Q: What chemical problem does this site on an Actinomycetota carboxylesterase pose?

A: It mixes nonpolar side chains with acidic and basic ones along a helix and the neighbouring loops and strands, so a binder has to cover greasy surface without stranding charges. All structures and outcomes here come from computer prediction, with no experimental check.

Q: The target sequence is: MARVLCLHGLGGTGATMQPLADALSAIGHDVGAPSLPGHGSQPEDLIGIAWDDWLDSTHSFEPDVVVGQSMGAMLGLAMAAERRCRAAVAINPVATDPDAVEALEWRLSRGHEWLELGPSTVDEVAYARLPLAAVLAMHRGIATVVLTDVRVPVLIVTSANDEVVDPAGSAAVAAALGASVQRVTLHLGGHVATLDADRDTLIAAVIEFVADQV

The starting design, a 66-residue minibinder, is: MKPPPKNRIVYNLLTSTYRETDDPEFKRRIARALLRLFRDDPDTREYLEQLFKGDPIFAEEYRRNR

Modelled complex:
Amino acid sequence: MARVLCLHGLGGTGATMQPLADALSAIGHDVGAPSLPGHGSQPEDLIGIAWDDWLDSTHSFEPDVVVGQSMGAMLGLAMAAERRCRAAVAINPVATDPDAVEALEWRLSRGHEWLELGPSTVDEVAYARLPLAAVLAMHRGIATVVLTDVRVPVLIVTSANDEVVDPAGSAAVAAALGASVQRVTLHLGGHVATLDADRDTLIAAVIEFVADQV
Amino acid sequence: MKPPPKNRIVYNLLTSTYRETDDPEFKRRIARALLRLFRDDPDTREYLEQLFKGDPIFAEEYRRNR
Repeated sequence: MARVLCLHGLGGTGATMQPLADALSAIGHDVGAPSLPGHGSQPEDLIGIAWDDWLDSTHSFEPDVVVGQSMGAMLGLAMAAERRCRAAVAINPVATDPDAVEALEWRLSRGHEWLELGPSTVDEVAYARLPLAAVLAMHRGIATVVLTDVRVPVLIVTSANDEVVDPAGSAAVAAALGASVQRVTLHLGGHVATLDADRDTLIAAVIEFVADQV
Repeated sequence: MKPPPKNRIVYNLLTSTYRETDDPEFKRRIARALLRLFRDDPDTREYLEQLFKGDPIFAEEYRRNR
């Protein structure tokens, strides 16, 4: 059995990953699903948090496999590039987006501070708004991930109907990876796939992938 | 006309920024980014054309990206 680290996306918590973590634990894996720095409290606690704080928070874990969603997918790929896991699962990964960076920088320069997310379409414990600075920190951090240094097997899971992240970004990430890539497309749910209509399909795909790595 | 459901966060970020900036080159880059993002979504592209009706920068980029 494997040690598995589950990483949520910006504004989420470890609870976002819990259905997946529970399923992996039920079949005998040693699973962690922590809340990242600045998460699980108030959205103001993300102010001043940078990519390196999120990435450094993973140093207390020695996983065989990292399973990340959204920002957590890119943190997992960063760990893989640093050779800190033997395989990675990237659920709805966020590709580099220089247009988003430019717009975020401009809006911050104009005194805007918050991105309103509105109500969730899934039962997620998550922030309803994010500091623009935290969104920018995520995008800047994603741009530092050296995808060609990822030399371990990767599963990319993509929600075709993702309402937050461009699903085409999954193809861009896949093309940049230096190792074998498996792809699974989810057809019913949206961005927070771990809590949405395709949850059981996602869990089955992750279980099968992790089993092949041990 | 309904706003698009896909890529809602980036859609809102880019459309709000387009509306607020006075820099024509930045507006052109944003218009191109929106049209690329929704290249396979003709309903959203048509909605964007109507949303920015009368803006010559968006109109030019829309024609170039038909």

Each step changes the parent, meaning the best design so far. What comes of changing the binder's Asn7 to His, Glu20 to Lys and Arg29 to Lys?

A: Together they are predicted to weaken binding. His7, in a loop, keeps its hydrogen bonds but leaves the target's Val165, and Lys29 still pairs with the target's Glu102. Position 20, in the first helix, loses a salt bridge to the target's Arg107 and a hydrogen bond to its His112. Placing lysine beside arginine is a plausible cost, though no replacement is isolated.

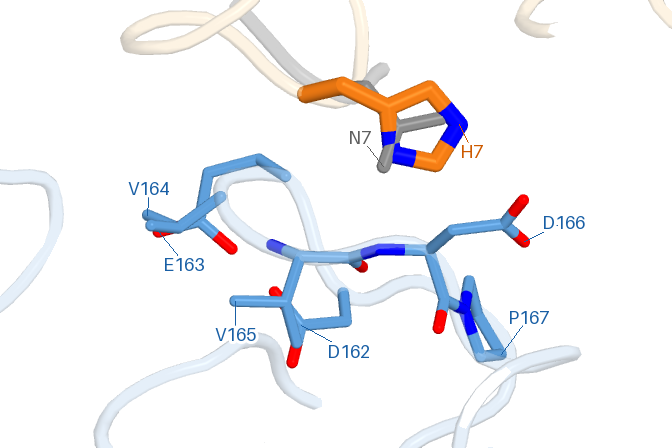
Asn7 to His near the target's Glu163, Val165 and Asp166, with the old side chain gray, the new one orange and target residues blue. The close-ups each come from a single predicted structure, whose polar contacts are dashed; the description keeps to bonds found in a majority of the models.

Q: What about Leu13 to Trp?

A: It underperforms badly in silico. Leu13, in the first helix, nestles among the target's Ala100, Ala103, Leu104 and Arg107. The variant has no reliable placement, perhaps because an indole is too large for that space.

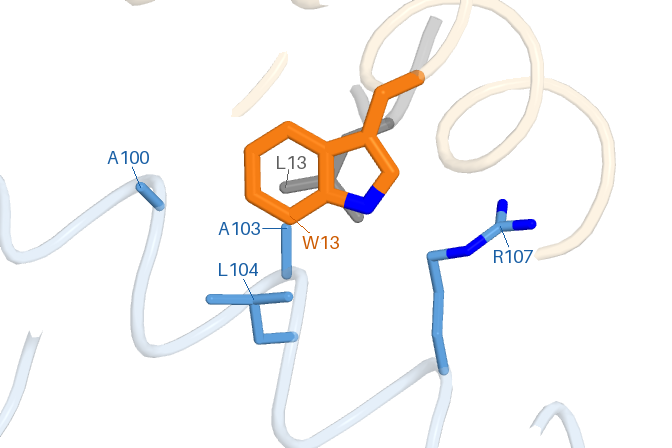
Leu13 to Trp with the target's Ala100, Ala103, Leu104 and Arg107.

Q: And Thr17 to Asp with Glu20 to Tyr?

A: Predicted binding weakens sharply, and the binder's position becomes uncertain. The pair puts a charge where Thr17 meets the target's Ala103 and Trp106, and removes the acid facing Arg107. Either could be responsible.

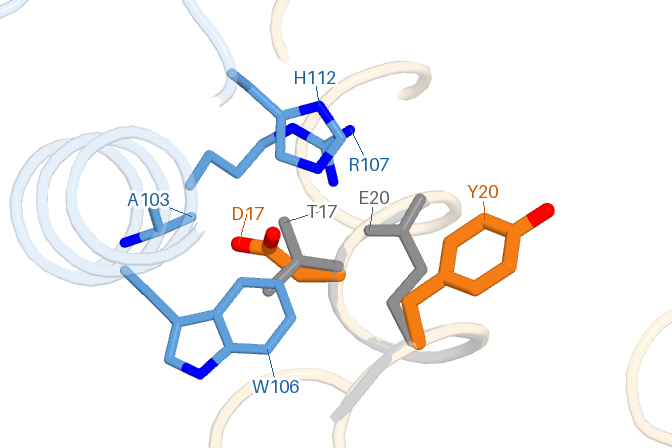
Thr17 to Asp and Glu20 to Tyr, overlaid on the parent's pose, near the target's Ala103, Trp106 and Arg107.

Q: How do Arg8 to Tyr, Glu20 to Gln and Arg29 to His fare?

A: They underperform heavily in silico, yielding no trustworthy complex. In the parent, Arg8 hydrogen-bonds to the backbone of the target's Leu117 and Glu163, while Glu20 and Arg29 form salt bridges. Removing these charges together may cost too much.

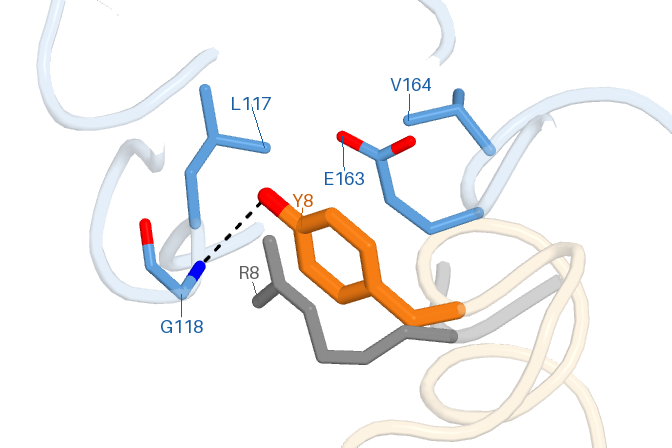
Arg8 to Tyr near the target's Leu117 and Glu163.

Q: What follows from Arg8 to Gln and Arg36 to Lys?

A: This step is predicted to weaken binding. Gln8 keeps the backbone bond to the target's Glu163 but loses Leu117. Lys36, in the second helix, drops the salt bridge to the target's Asp99, and the binder's Ile9 leaves Val164. Arginine's reach may matter at either position.

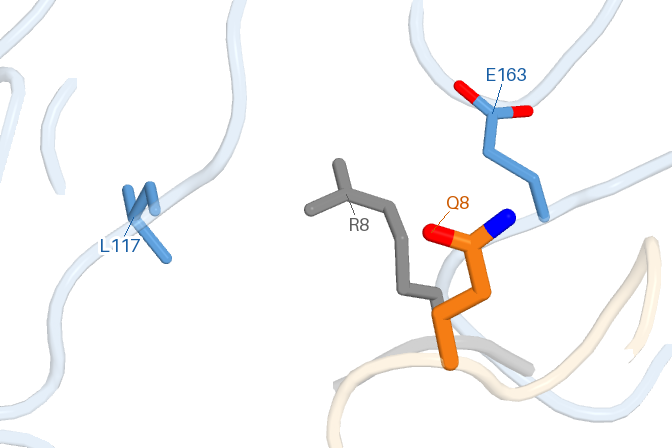
Arg8 to Gln with the target's Leu117 and Glu163.

Q: Suppose Asn7 to His comes with Phe26 to Ile?

A: The variant falls far below the parent in silico and cannot be placed with confidence. Phe26, in the second helix, lies against the target's Glu102 and Trp106. Since His7 appeared earlier in an intact complex, suspicion falls on losing the aromatic ring, without proof.

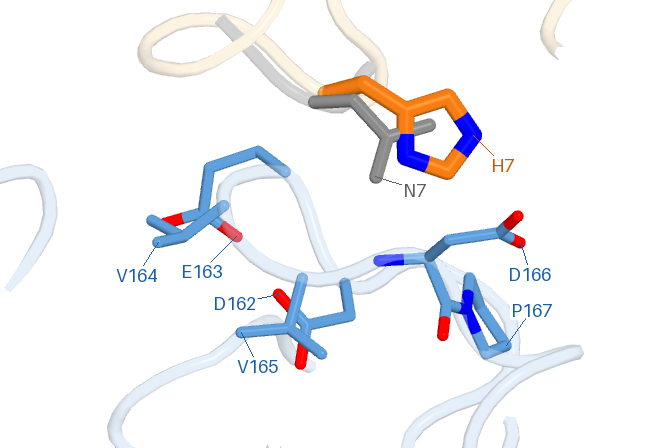
Asn7 to His beside the target's loop from Asp162 to Pro167.

Q: What about Asn7 to Asp and Ala33 to Lys?

A: A large loss of binding is predicted, with no dependable arrangement. Asp7 would bring an acid near the target's Glu163 and Asp166. Lys33 could crowd the spot where alanine touches the target's Asp99, despite its complementary charge.

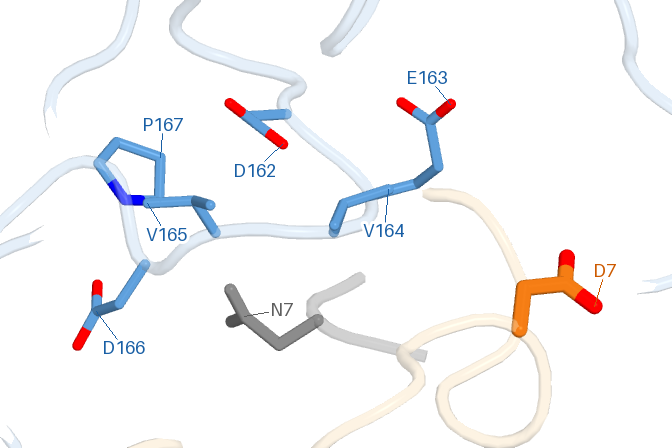
Asn7 to Asp, overlaid on the parent's pose, near the target's Glu163 and Asp166.

Q: And Glu20 to Trp alone?

A: It is predicted to weaken binding severely, leaving the pose unresolved. Glutamate engages the target's Trp106, Arg107 and His112. Tryptophan offers no negative charge and probably adds too much bulk.

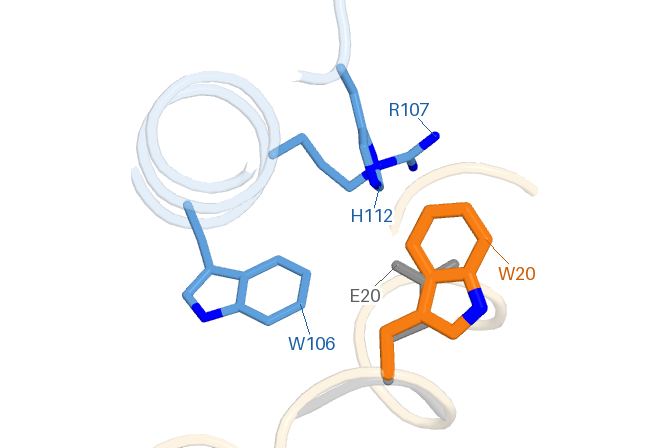
Glu20 to Trp with the target's Trp106, Arg107 and His112.

Q: What do Pro5 to Lys and Asn12 to Lys do?

A: They outperform the parent in silico, and both carry forward. Position 5, in a loop, only grazes the target's Glu163 either way. Lys12, in the first helix, hydrogen-bonds to the backbone of the target's Glu116, where asparagine had no lasting contact. The binder's Lys6 also meets Asn161, and its Arg39 pairs with Asp166. Lysine's length and charge may suit this acidic area, but the credit cannot be divided.

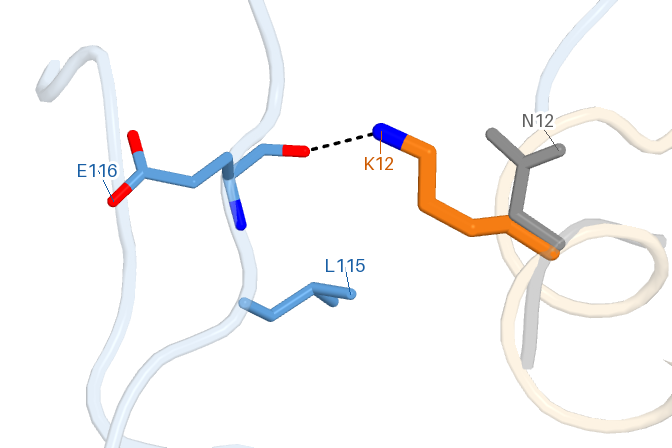
Asn12 to Lys with the target's Leu115 and Glu116.

Q: How does Thr21 to Ser compare?

A: It underperforms by a wide margin in silico. This loop residue still touches the target's Trp106, but the binder's Lys6, Ile9 and Arg39 lose contacts with Asn161, Leu117 and Asp166. Threonine's methyl may steady the binder's position, though the local contact does not explain so large an effect.

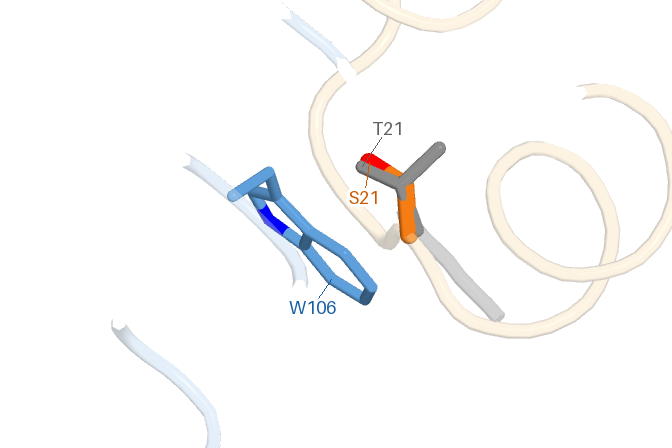
Thr21 to Ser beside the target's Trp106.

Q: What about Leu14 to Phe?

A: That is predicted to strengthen binding, and it joins the parent. Leucine, in the first helix, only brushes the target's Asp99 and Ala103, whereas phenylalanine rests against both and Ala100. The small alanines probably leave room for a ring. The binder's Thr17 also gains a hydrogen bond to Arg107.

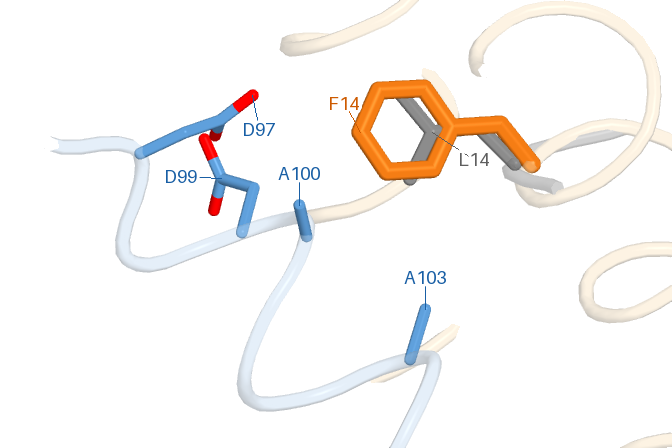
Leu14 to Phe over the target's Asp99, Ala100 and Ala103.

Q: And Arg29 to His by itself?

A: Modelled binding weakens greatly. The second helix's salt bridge to the target's Glu102 gives way to glancing contact with Asp99 and Glu102, and the binder's Thr17 loses its bond to Arg107. Histidine is probably too short and too seldom charged.

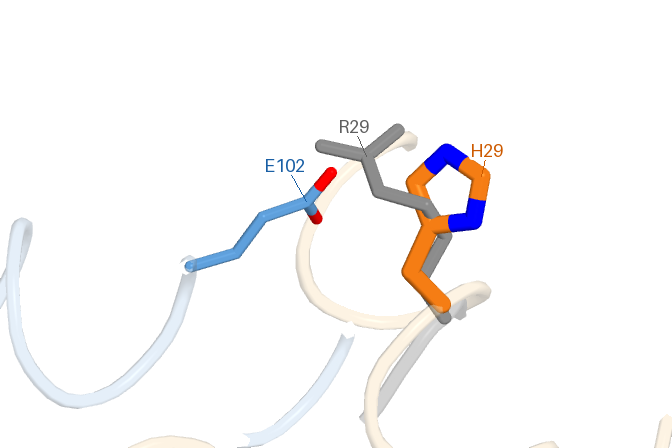
Arg29 to His near the target's Glu102.

Q: What happens with Glu20 to Leu?

A: It underperforms in silico. Leucine lies against the target's Trp106 and Arg107 but gives up the salt bridge and the bond to His112. The binder's Ser16 gains a hydrogen bond to Arg107, apparently too little to make up for the missing acid.

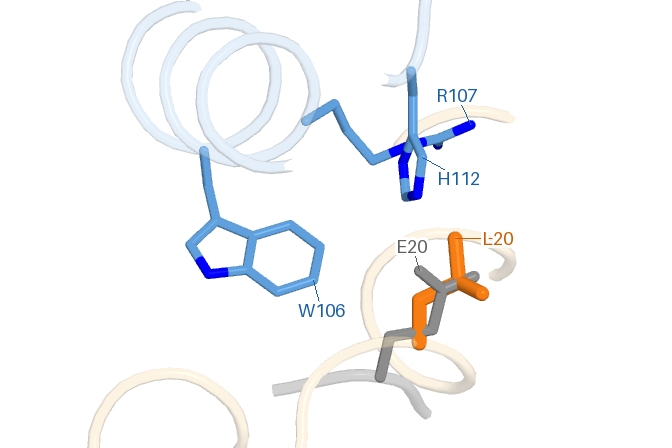
Glu20 to Leu with the target's Trp106, Arg107 and His112.

Q: How about Ser16 to Glu?

A: Predicted binding is essentially unchanged, so the parent stays. A faint contact from the first helix to the target's Arg107 becomes a salt bridge. With the binder's Glu20 already pairing there, a second acid may add little.

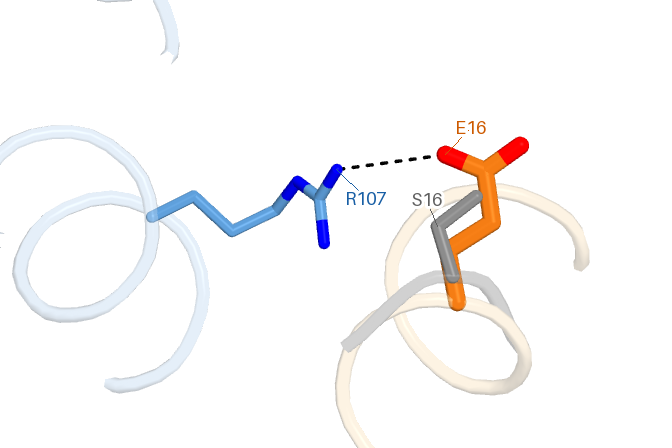
Ser16 to Glu beside the target's Arg107.

Q: What of Lys5 to Arg, Ile9 to Thr and Thr17 to Asn?

A: The combination is predicted to weaken binding. Arg5 stays peripheral, and Asn17 adds a hydrogen bond to the backbone of the target's Ala103. Thr9, in the first helix, keeps the target's Leu115 but loses Leu117, while the binder's Leu13 leaves Ala100. Lost nonpolar contact may outweigh the polar gains, which include a bridge from Glu20 to the target's Arg110.

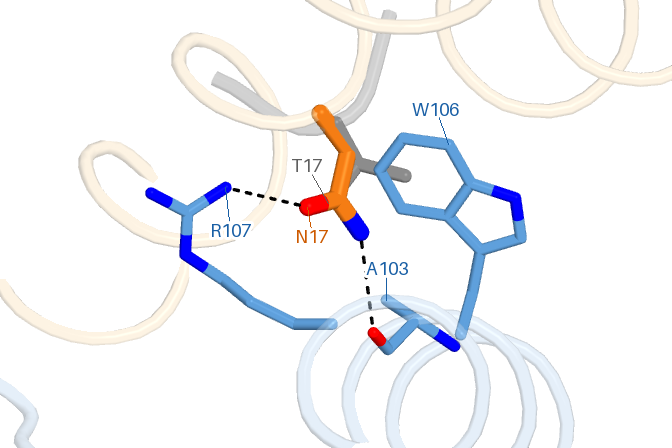
Thr17 to Asn with the target's Ala103, Trp106 and Arg107.

Q: And Arg39 to Asn?

A: It performs about level with the parent in silico and is not kept. This loop position loses its salt bridge to the target's Asp166 and gains nothing, which suggests the pairing contributes little.

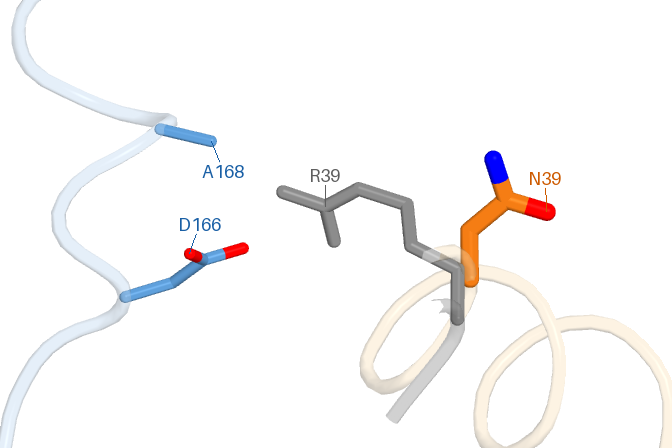
Arg39 to Asn near the target's Asp166 and Ala168.

Q: What comes of Val10 to Leu, Leu13 to Ile and Glu20 to Asp?

A: The trio outperforms the parent in silico and carries forward. Leu10, in the first helix, reaches the target's Ala100, where valine had no steady partner. Ile13 narrows its contacts to Leu104. Asp20 keeps Trp106 and the Arg107 salt bridge but loses His112. Elsewhere, the binder's Lys12 gains Leu115 and Ser16 bonds to Arg107, while Ile9 leaves Leu117 and Leu37 leaves Asp166. The helix may sit better, though no single replacement can claim the gain.

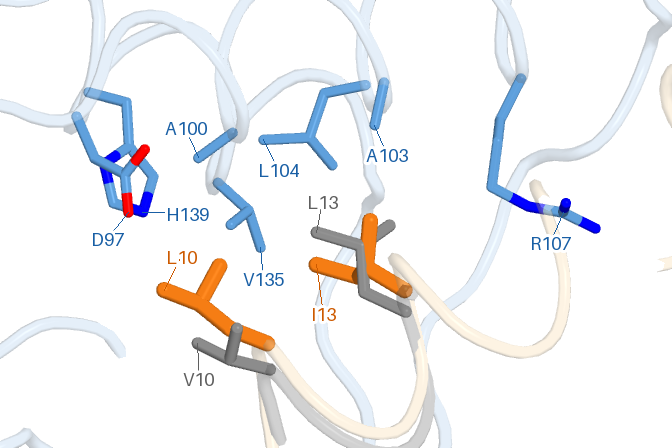
Leu13 to Ile and Val10 to Leu near the target's Ala100, Ala103 and Leu104.

Q: And Lys5 to Pro with Phe26 to Tyr?

A: Binding is predicted to weaken. Pro5 skims the target's Glu163 as lysine does, and Tyr26 keeps Glu102 and Trp106. The binder's Thr17 loses Ala103, while Ile13 gains it and Asn7 gains Val165. These shifts do not clearly explain the result.

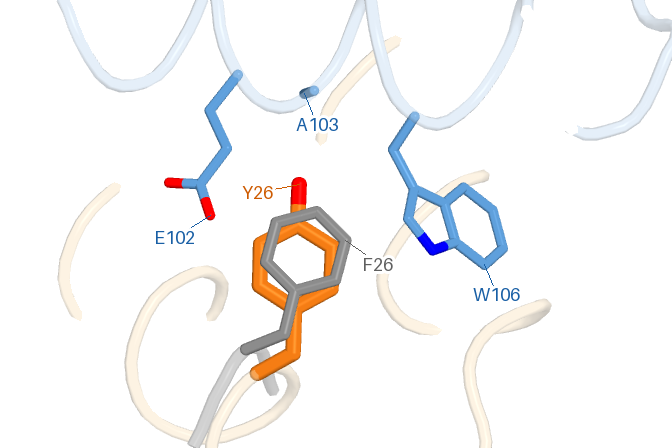
Phe26 to Tyr with the target's Glu102, Ala103 and Trp106.

Q: Which design is best overall?

A: The one combining Pro5 to Lys, Val10 to Leu, Asn12 to Lys, Leu13 to Ile, Leu14 to Phe and Glu20 to Asp. It far outperforms the start in silico, with a confidently predicted interface.

Its sequence is: MKPPKKNRILYKIFTSTYRDTDDPEFKRRIARALLRLFRDDPDTREYLEQLFKGDPIFAEEYRRNR

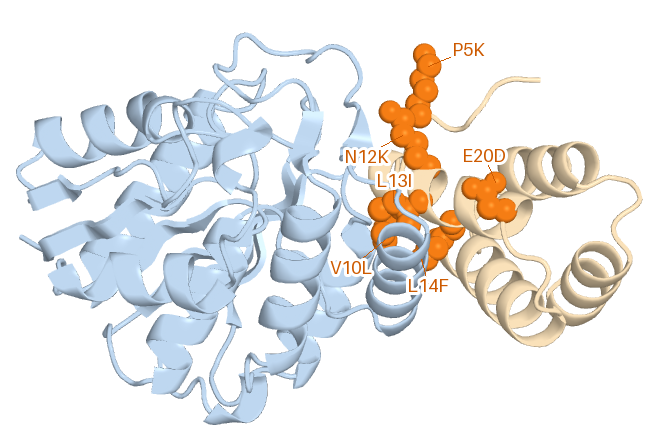
The final complex, with the target pale blue, the binder pale orange and side chains differing from the start as orange spheres.

Q: What does this target want from a binder?

A: The predictions favor a nonpolar face on the first helix: Ile9 against the target's Leu115, Leu10 and Phe14 over its alanines, and Ile13 against its Leu104. Phe14 is the only gain traced to one replacement. Around the target's Trp106, they favor the binder's Thr17, Phe26 and especially Thr21.

They also favor an acid at binder position 20 for the target's Arg107, and long basic side chains at 29 and 36 for its Glu102 and Asp99. The binder's Asn7, Arg8 and Lys12 hydrogen-bond to the target's backbone, although these positions, like 36, are changed only in combinations.

The predictions argue against tryptophan at 13 or 20, leucine at 20, serine at 21 and histidine at 29. Salt bridges from 16 or 39 appear optional, so a charge pair needs judging by where it sits.